Designing a minibinder against an Aeromonas DinB-like protein

The target is a DinB-like domain-containing protein from Aeromonas, possibly just one domain of it. Its binding site is a largely helical surface, bordered by a strand and loops.

Target sequence: MPLFTTLLAMPDQFEQLLAQVPADYLDWEPANWAGIPSERFSARGHLCHLLDIETLGYQVRFRRTLEESLPELASLDGYQLAQDNQYRQQDPSVQLARFRAARSETVDWLKALPSPAWQRRARYGGYGEVTLDGLVRLLVSHDLQHLAGMQWLLMRLNADLRLAIPLA

Starting binder, 76 residues: SKFGKSLFFINKLFAQNKMSLEIHIFLTQAIFFHSFGGDLEKELKKLLKVMAKALSDIGATDEFNENKRKELGIDN

Backbone model:
């Protein structure tokens, strides 16, 4: 699957963006979200969210799709998870290491699947009936959404910091 | 917003293997950053109309709202 390379690249891609956020700004949020087309998360929020969706979301969804006949897969409330799991108190280095490990586990597991597994089906939220291949593609979509969200957040942060610092 | 619905639609097309990864990356970026370039918004709107027709042809056009897809997490 060409998507395995894409999935494995995600932790490094996210780390590159995360490294651009000053340590005191990991929980920074803009004064307004200006119609952002996705979730309103700080940098720490994005990281913790990616880990939770990997371990509580997609790993569970993949296993249920393999083990059950046409299961009804749950969506997660990302804002509720952020509150319940106290994202602001999480160590970003620990969470990043956990995300790398979880993604490696996910991909190793997917690589071991026999060809018929990829056509197994589940029902998943607004997407309706999807194959396991479709669910893996939706994990890629989720990665892209949060990479774009981090880039958006960084552009807003850079604008705010530049306006707050007198030019020489 | 119109762009949140568009993000749902490109995800659904990608899940159905009806869109290349490269186009999906481009469109996701375009959706997030359209407000940073006026000409990009115009071209994005044209492309989104073509995609809306493709989704209508497969019967997918009415499946956005569910609490604005969990306030733009788009089915976490």
């Amino acid at each position: 699957m060409p998507l395995f390379t894409t999935l494995l690249a995600m932790p490094d891609q996210f780390e590159q963006l995360l490294a651009q956020v000053p340590a005191d700004y990991l929980d920074w949020e803009p004064a307004n979200w200006a119609g952002i087309p996705s979730e309103r998360f700080s940098a720490r929020g994005h990281l913790c969210h990616l880990l939770d969706i990997e371990t509580l979301g997609y790993q569970v969804r993949f296993r249920r799709t393999l083990e059950e006949s046409l299961p009804e897969l749950a969506s997660l409330d990302g804002y509720q998870l952020a509150q319940d799991n106290q994202y602001r108190q999480q160590d970003p280095s620990v969470q990043l290491a956990r995300f790398r490990a979880a993604r490696s586990e996910t991909v190793d597991w997917l690589k071991a699947l026999p060809s018929p597994a990829w056509q197994r089906r589940a029902r998943y939220g607004g997407y309706g009936e999807v194959t396991l291949d479709g669910l893996v593609r939706l994990l890629v979509s989720h990665d892209l959404q949060h990479l774009a969200g981090m880039q958006w957040l960084l552009m807003r942060l850079n604008a705010d910091l530049r306006l707050a610092i007198p030019l020489a | 917003s119109k762009f949140g619905k568009s993000l749902f639609f490109i995800n659904k097309l990608f899940a159905q293997n009806k869109m290349s990864l490269e186009i999906h990356i481009f469109l996701t970026q375009a959706i997030f950053f359209h407000s940073f370039g006026g000409d990009l918004e115009k071209e994005l709107k044209k492309l989104l109309k073509v995609m809306a027709k493709a989704l209508s042809d497969i019967g997918a056009t009415d499946e956005f709202n569910e609490n604005k897809r969990k306030e733009l997490g788009i089915d976490n």

The binder initially lays its first helix against target Tyr127 and the helical stretch from Gly134 to Gln145. Its second helix covers target Ser141 to Met155 and the loop around Pro37. All structures here are computed, and every effect comes from a model's assessment of the predicted interface rather than from measurement. Each round makes substitutions in the incumbent, the best binder so far.

Round 1. Does p.Lys12Tyr/p.Phe32Leu affect binding to the target? Prediction: it seems to, and binding weakens. Binder position 12 touches target Tyr127 either way. Phe32, however, lies against target Ile36, Pro37, Ser38, Gln145, Ala148 and Gly149, whereas leucine meets Gln151 and Trp152 instead, and binder Ile31 loses Pro37. The ring probably bridges loop and helix better, though neither substitution is tested alone.

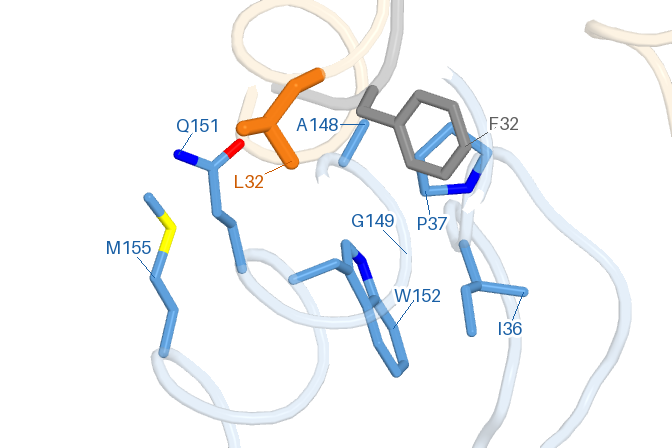
Binder p.Phe32Leu, with the old side chain gray, the new one orange, and target residues including Pro37, Gln151 and Trp152 blue. Throughout, dashed lines are the polar contacts of just the one model drawn; the discussion ignores those that don't recur across predictions.

Round 2. Does p.Phe14Glu reduce the binder's affinity? Prediction: yes, affinity seems to fall sharply. In the first helix, Phe14 rests on target Arg137 and Val140 and makes a backbone hydrogen bond with Arg137. With glutamate, the binder cannot be placed reliably. A likely reading is that a negative charge, even near arginine, cannot replace a broad nonpolar surface.

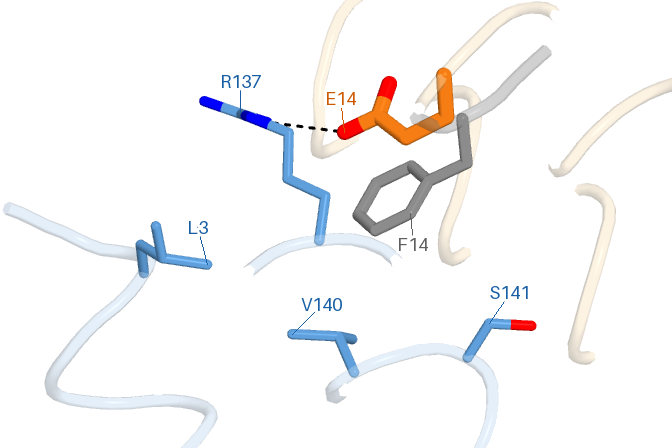
Binder p.Phe14Glu with target Leu3, Arg137, Val140 and Ser141.

Round 3. Would the p.Leu7Met variant bind less well than the incumbent? Prediction: no, about as well. Methionine keeps this first-helix position against target Gln145 and also reaches Pro37. Either hydrophobic side chain appears adequate, and the starting design stays.

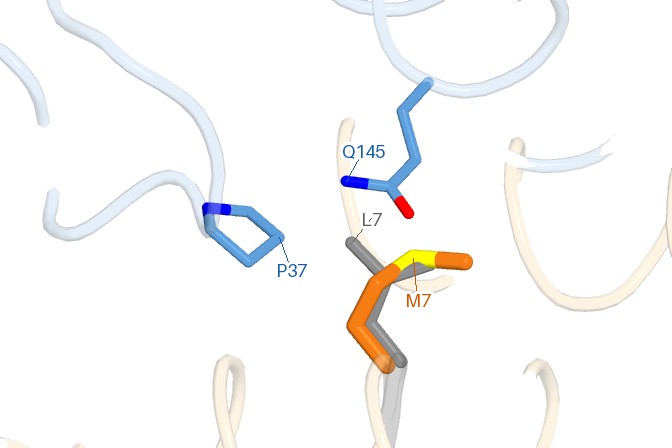
Binder p.Leu7Met with target Pro37 and Gln145.

Round 4. Would p.Leu44Phe make a stronger or a weaker candidate? Prediction: stronger, it seems. Neither residue at this third-helix position touches the target consistently, so contacts do not explain the gain. The larger side chain may improve the binder's internal packing. This variant becomes the incumbent.

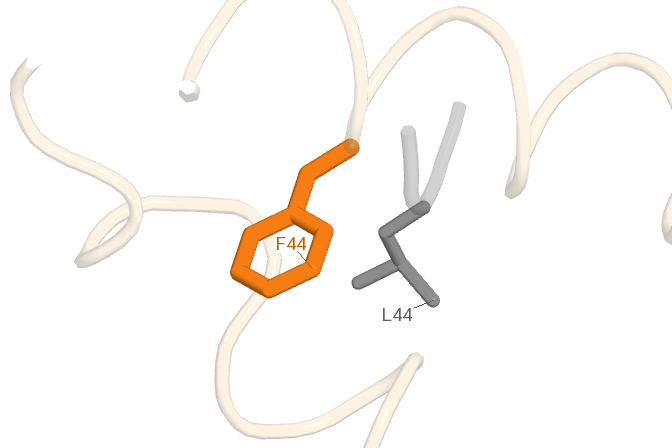
Binder p.Leu44Phe, with the old binder laid onto the new pose and no target residue close enough to draw.

Round 5. Can p.Thr28Val/p.Gly38Asp be regarded as beneficial for engaging the target? Prediction: no, it is detrimental. In the second helix, valine retains threonine's contact with target Leu144 and adds Gln145, while binder loop position 38 has no stable target contact in either form. Elsewhere, hydrogen bonds from binder Asn11 to target Tyr127 and from binder Phe14 to target Arg137 disappear, and binder Phe33 leaves target Trp152. This round alone cannot assign the blame.

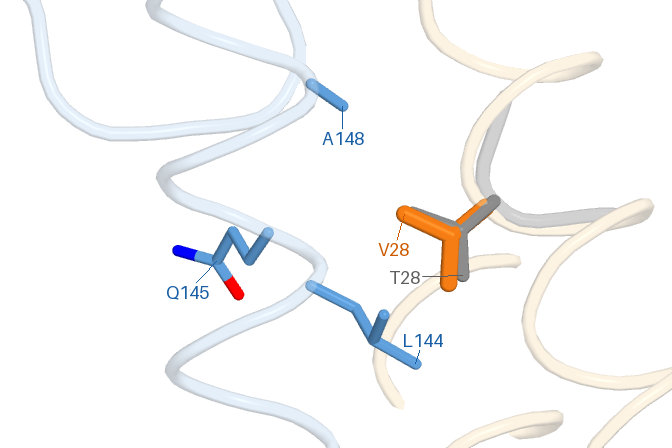
Binder p.Thr28Val with target Leu144, Gln145 and Ala148.

Round 6. Does p.Thr28Val alone affect binding? Prediction: apparently so, as binding weakens. Valine still meets target Leu144, but the same hydrogen bonds vanish, and binder Leu21 shifts from target Thr6 to Pro2. Exchanging a hydroxyl for a methyl group may subtly change how the binder sits, which could also account for the previous result.

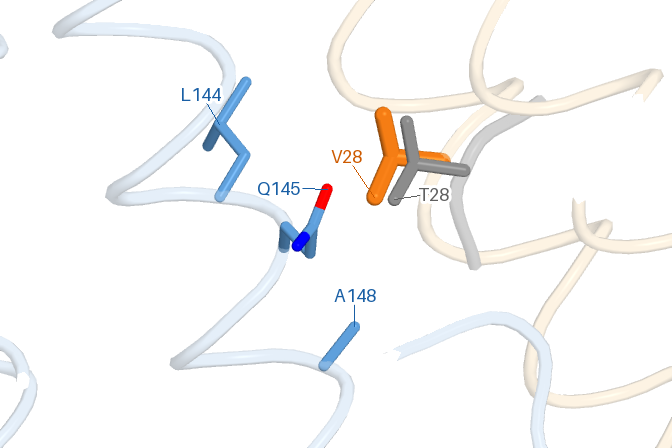
Binder p.Thr28Val beside target Leu144, Gln145 and Ala148.

Round 7. Does p.Thr28Val/p.Ala60Leu reduce affinity? Prediction: yes, it seems to decrease. Position 28 stays on target Leu144, and position 60, in the fourth helix, has no lasting target contact before or after. Binder Asn11 and Phe14 again lose their hydrogen bonds, and Phe33 leaves target Gln151. The added leucine does not rescue the valine variant.

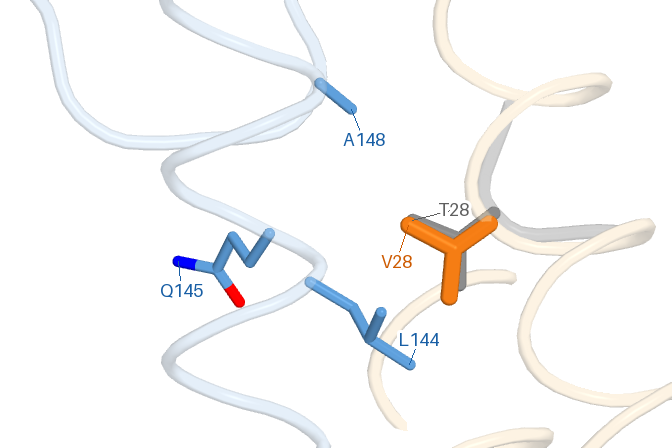
Target Leu144, Gln145 and Ala148 around binder p.Thr28Val.

Round 8. Would the p.Phe8Thr/p.Ala15Leu variant bind less well than the incumbent? Prediction: yes, less well. Both positions lie in the first helix. Threonine keeps Phe8's contact with target Tyr127 but loses Gly126. Leucine keeps Ala15's contacts with target Gly134 and Leu138, adding Tyr127 and Val130. Lost aromatic packing or crowding at position 15 could outweigh the new contacts, but the effects cannot be separated.

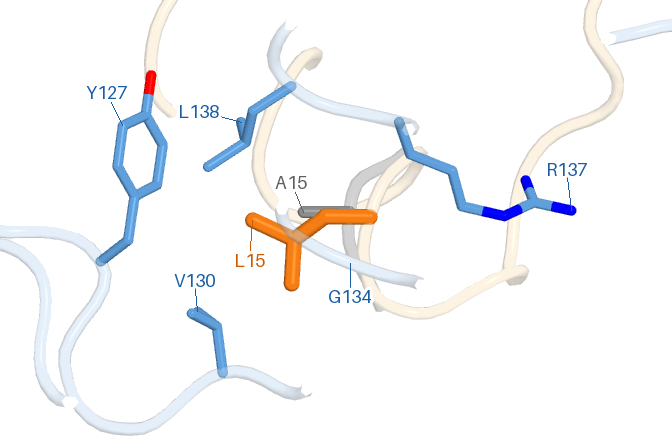
Binder p.Ala15Leu with target Tyr127, Val130, Gly134 and Leu138.

Round 9. Would p.Phe14Trp/p.Ala15Lys make a stronger or a weaker candidate? Prediction: much weaker, it seems. In the incumbent, Phe14 covers target Arg137 and Val140, and Ala15 fits against Gly134 and Leu138. No dependable binding arrangement emerges for the variant. Tryptophan may be too bulky, or lysine may be unwelcome on a nonpolar patch beside the positive Arg137.

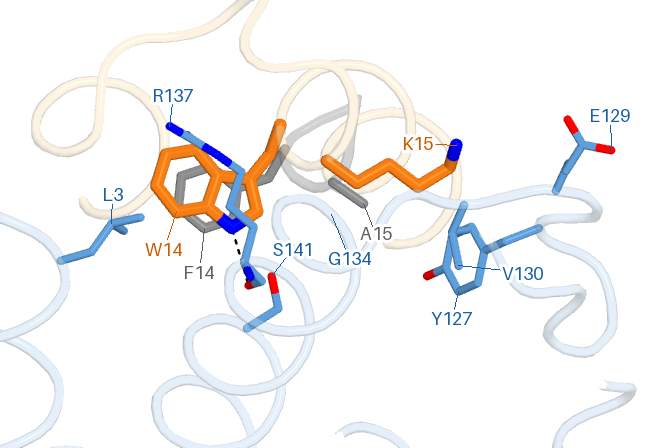
Binder p.Phe14Trp/p.Ala15Lys with target residues including Tyr127, Gly134, Arg137 and Ser141.

Round 10. Can p.Gly38Asp/p.Asn67Phe be regarded as beneficial for engaging the target? Prediction: yes, greatly so. Neither the loop position nor the fourth-helix position holds a target contact, before or after. Yet binder Ser35 now touches target Pro37 and hydrogen-bonds to Trp152, including through the backbone. Meanwhile, binder Phe33 leaves target Gln151 and Trp152, and Asn11 loses its hydrogen bond to target Tyr127. The substitutions may act through the binder's fold, repositioning the end of the second helix, though neither can be credited alone. Both enter the new incumbent.

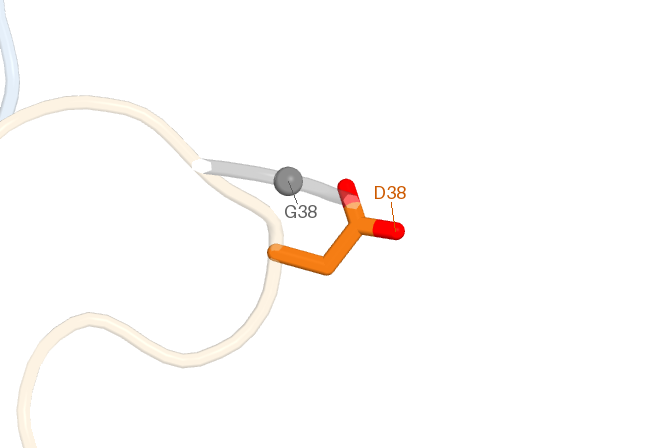
Binder p.Gly38Asp, with the old binder laid onto the new pose and no target residue near enough to show.

Round 11. Does p.Asn17Glu affect binding? Prediction: it doesn't appear to. This binder loop residue trades a hydrogen bond with target Arg137 for a salt bridge, but also brings negative charge near target Asp133. Attraction and repulsion may cancel, and the incumbent stays.

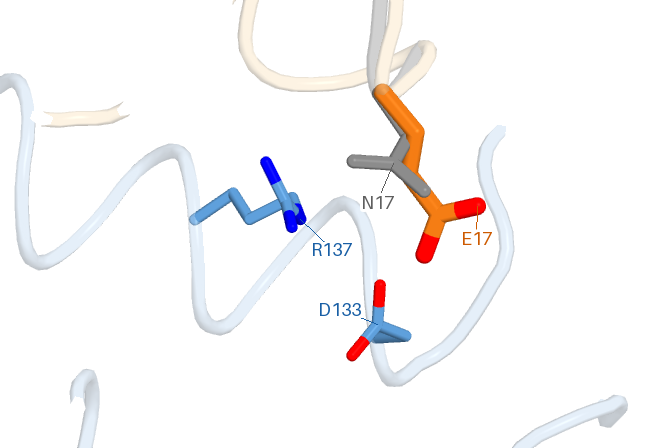
Binder p.Asn17Glu with target Asp133 and Arg137.

Round 12. Does p.Thr28Ile/p.Phe36Trp reduce affinity? Prediction: no, it seems steady. Isoleucine remains on target Leu144. In the binder's loop, tryptophan keeps Phe36's contacts with target Met155 and Arg156 but loses Trp152. Binder His24 also leaves target Leu144, and Ser35 loses its backbone hydrogen bond. The pair is not kept, but it suggests that Thr28's hydroxyl is dispensable in this setting, so a missing hydroxyl is an incomplete explanation for the valine results.

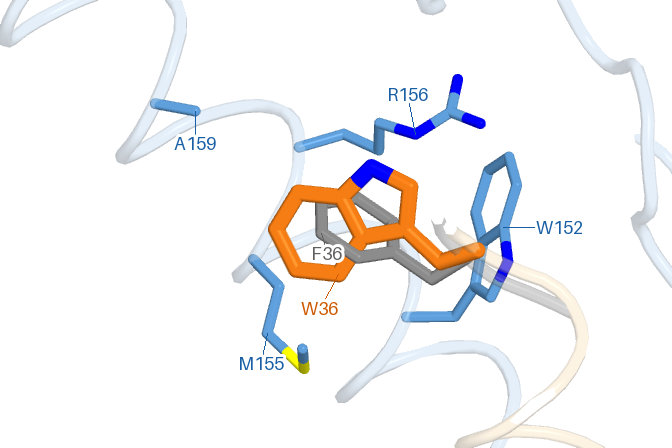
Binder p.Phe36Trp with target Trp152, Met155, Arg156 and Ala159.

Round 13. Would the p.Phe8Leu/p.Leu40His variant bind less well than the incumbent? Prediction: no, about as well. Where Phe8 covers target Gly126 and Tyr127, leucine only grazes Tyr127. In the third helix, histidine keeps Leu40's contact with target Ala34 and adds Gly35. Binder Asn11 regains its hydrogen bond as Ser35 loses its backbone one. These changes may balance, and neither substitution is retained.

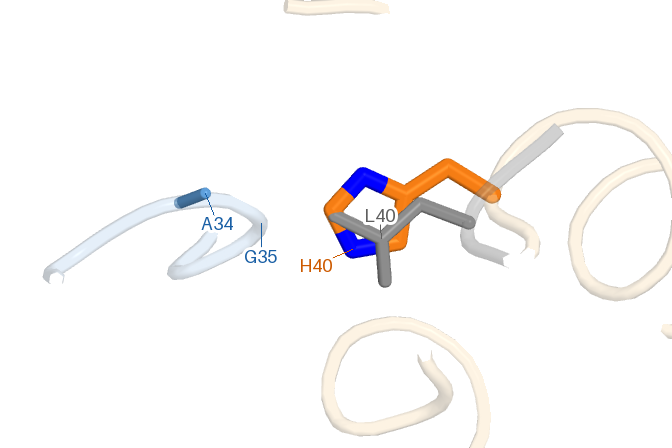
Binder p.Leu40His with target Ala34 and Gly35.

Round 14. Would p.Gly4Ser/p.Ser35Ala make a stronger or a weaker candidate? Prediction: neither, as it seems equivalent. In the first helix, Gly4 just brushes target Pro37, whereas serine rests against it and hydrogen-bonds to its backbone. Ala35 loses serine's side-chain bond to target Trp152 but preserves the backbone bond and the contacts with target Gly35 and Pro37. The gain may offset the loss, and the incumbent stands.

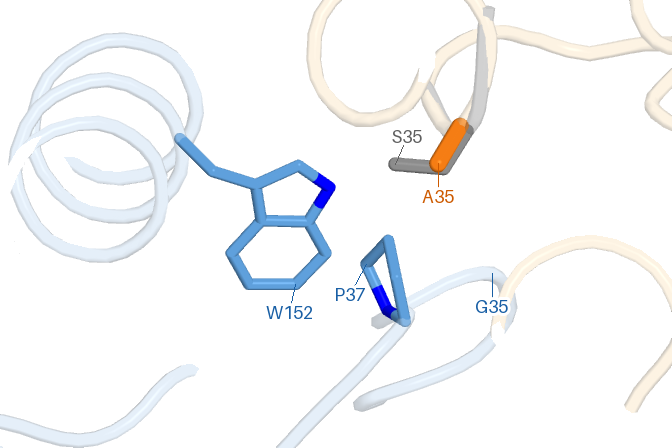
Binder p.Ser35Ala with target Gly35, Pro37 and Trp152.

Round 15. Can p.Lys12Val be regarded as beneficial for engaging the target? Prediction: no, it is inconsequential. Both side chains lie against target Tyr127, suggesting that this first-helix contact needs no positive charge. Binder Leu40 gains target Gly35, while Ser35 loses its backbone bond to target Trp152. The substitution is not carried forward.

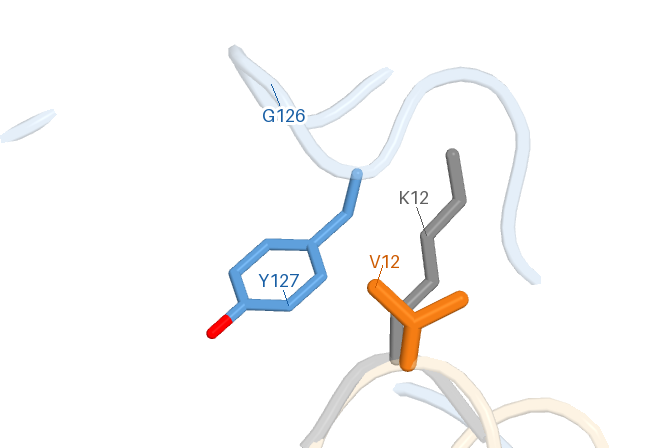
Binder p.Lys12Val with target Gly126 and Tyr127.

The best design overall is the round 10 variant, p.Gly38Asp/p.Leu44Phe/p.Asn67Phe relative to the start. Its interface is modelled with confidence, and it is predicted to bind far better than the starting binder.

Final sequence: SKFGKSLFFINKLFAQNKMSLEIHIFLTQAIFFHSFGDDLEKEFKKLLKVMAKALSDIGATDEFNEFKRKELGIDN

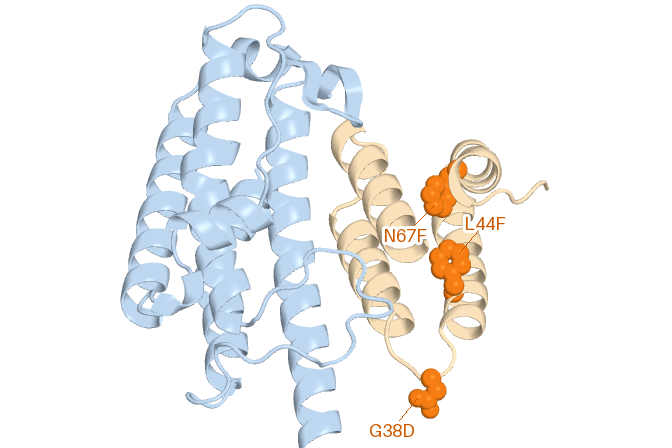
The final complex, with the target pale blue, the binder pale orange, and the side chains of p.Gly38Asp/p.Leu44Phe/p.Asn67Phe as orange spheres.

The predictions favor a largely nonpolar binding face with well-placed aromatic rings: binder Phe14 on target Arg137 and Val140, and binder Phe32 between target Pro37 and the helix around Ala148. Small Ala15 suits target Gly134 and Leu138, although the evidence for positions 15 and 32 comes only from paired substitutions. The best model also has binder Thr28 on target Leu144, Phe36 on target Met155, and hydrogen bonds from binder Asn17, His24 and Ser35 to target Arg137, Ser141 and Trp152, respectively. Binder positions 7, 12 and 17 tolerate methionine, valine and glutamate, in that order, without gain.

The predictions argue against glutamate at binder position 14 and valine at 28, and more tentatively against larger residues at 14 and 15 or leucine at 32. Extra contacts alone promise little. Every retained substitution lacks steady contact with the target, so the predictions favor preserving the binding face while exploring the scaffold that supports it.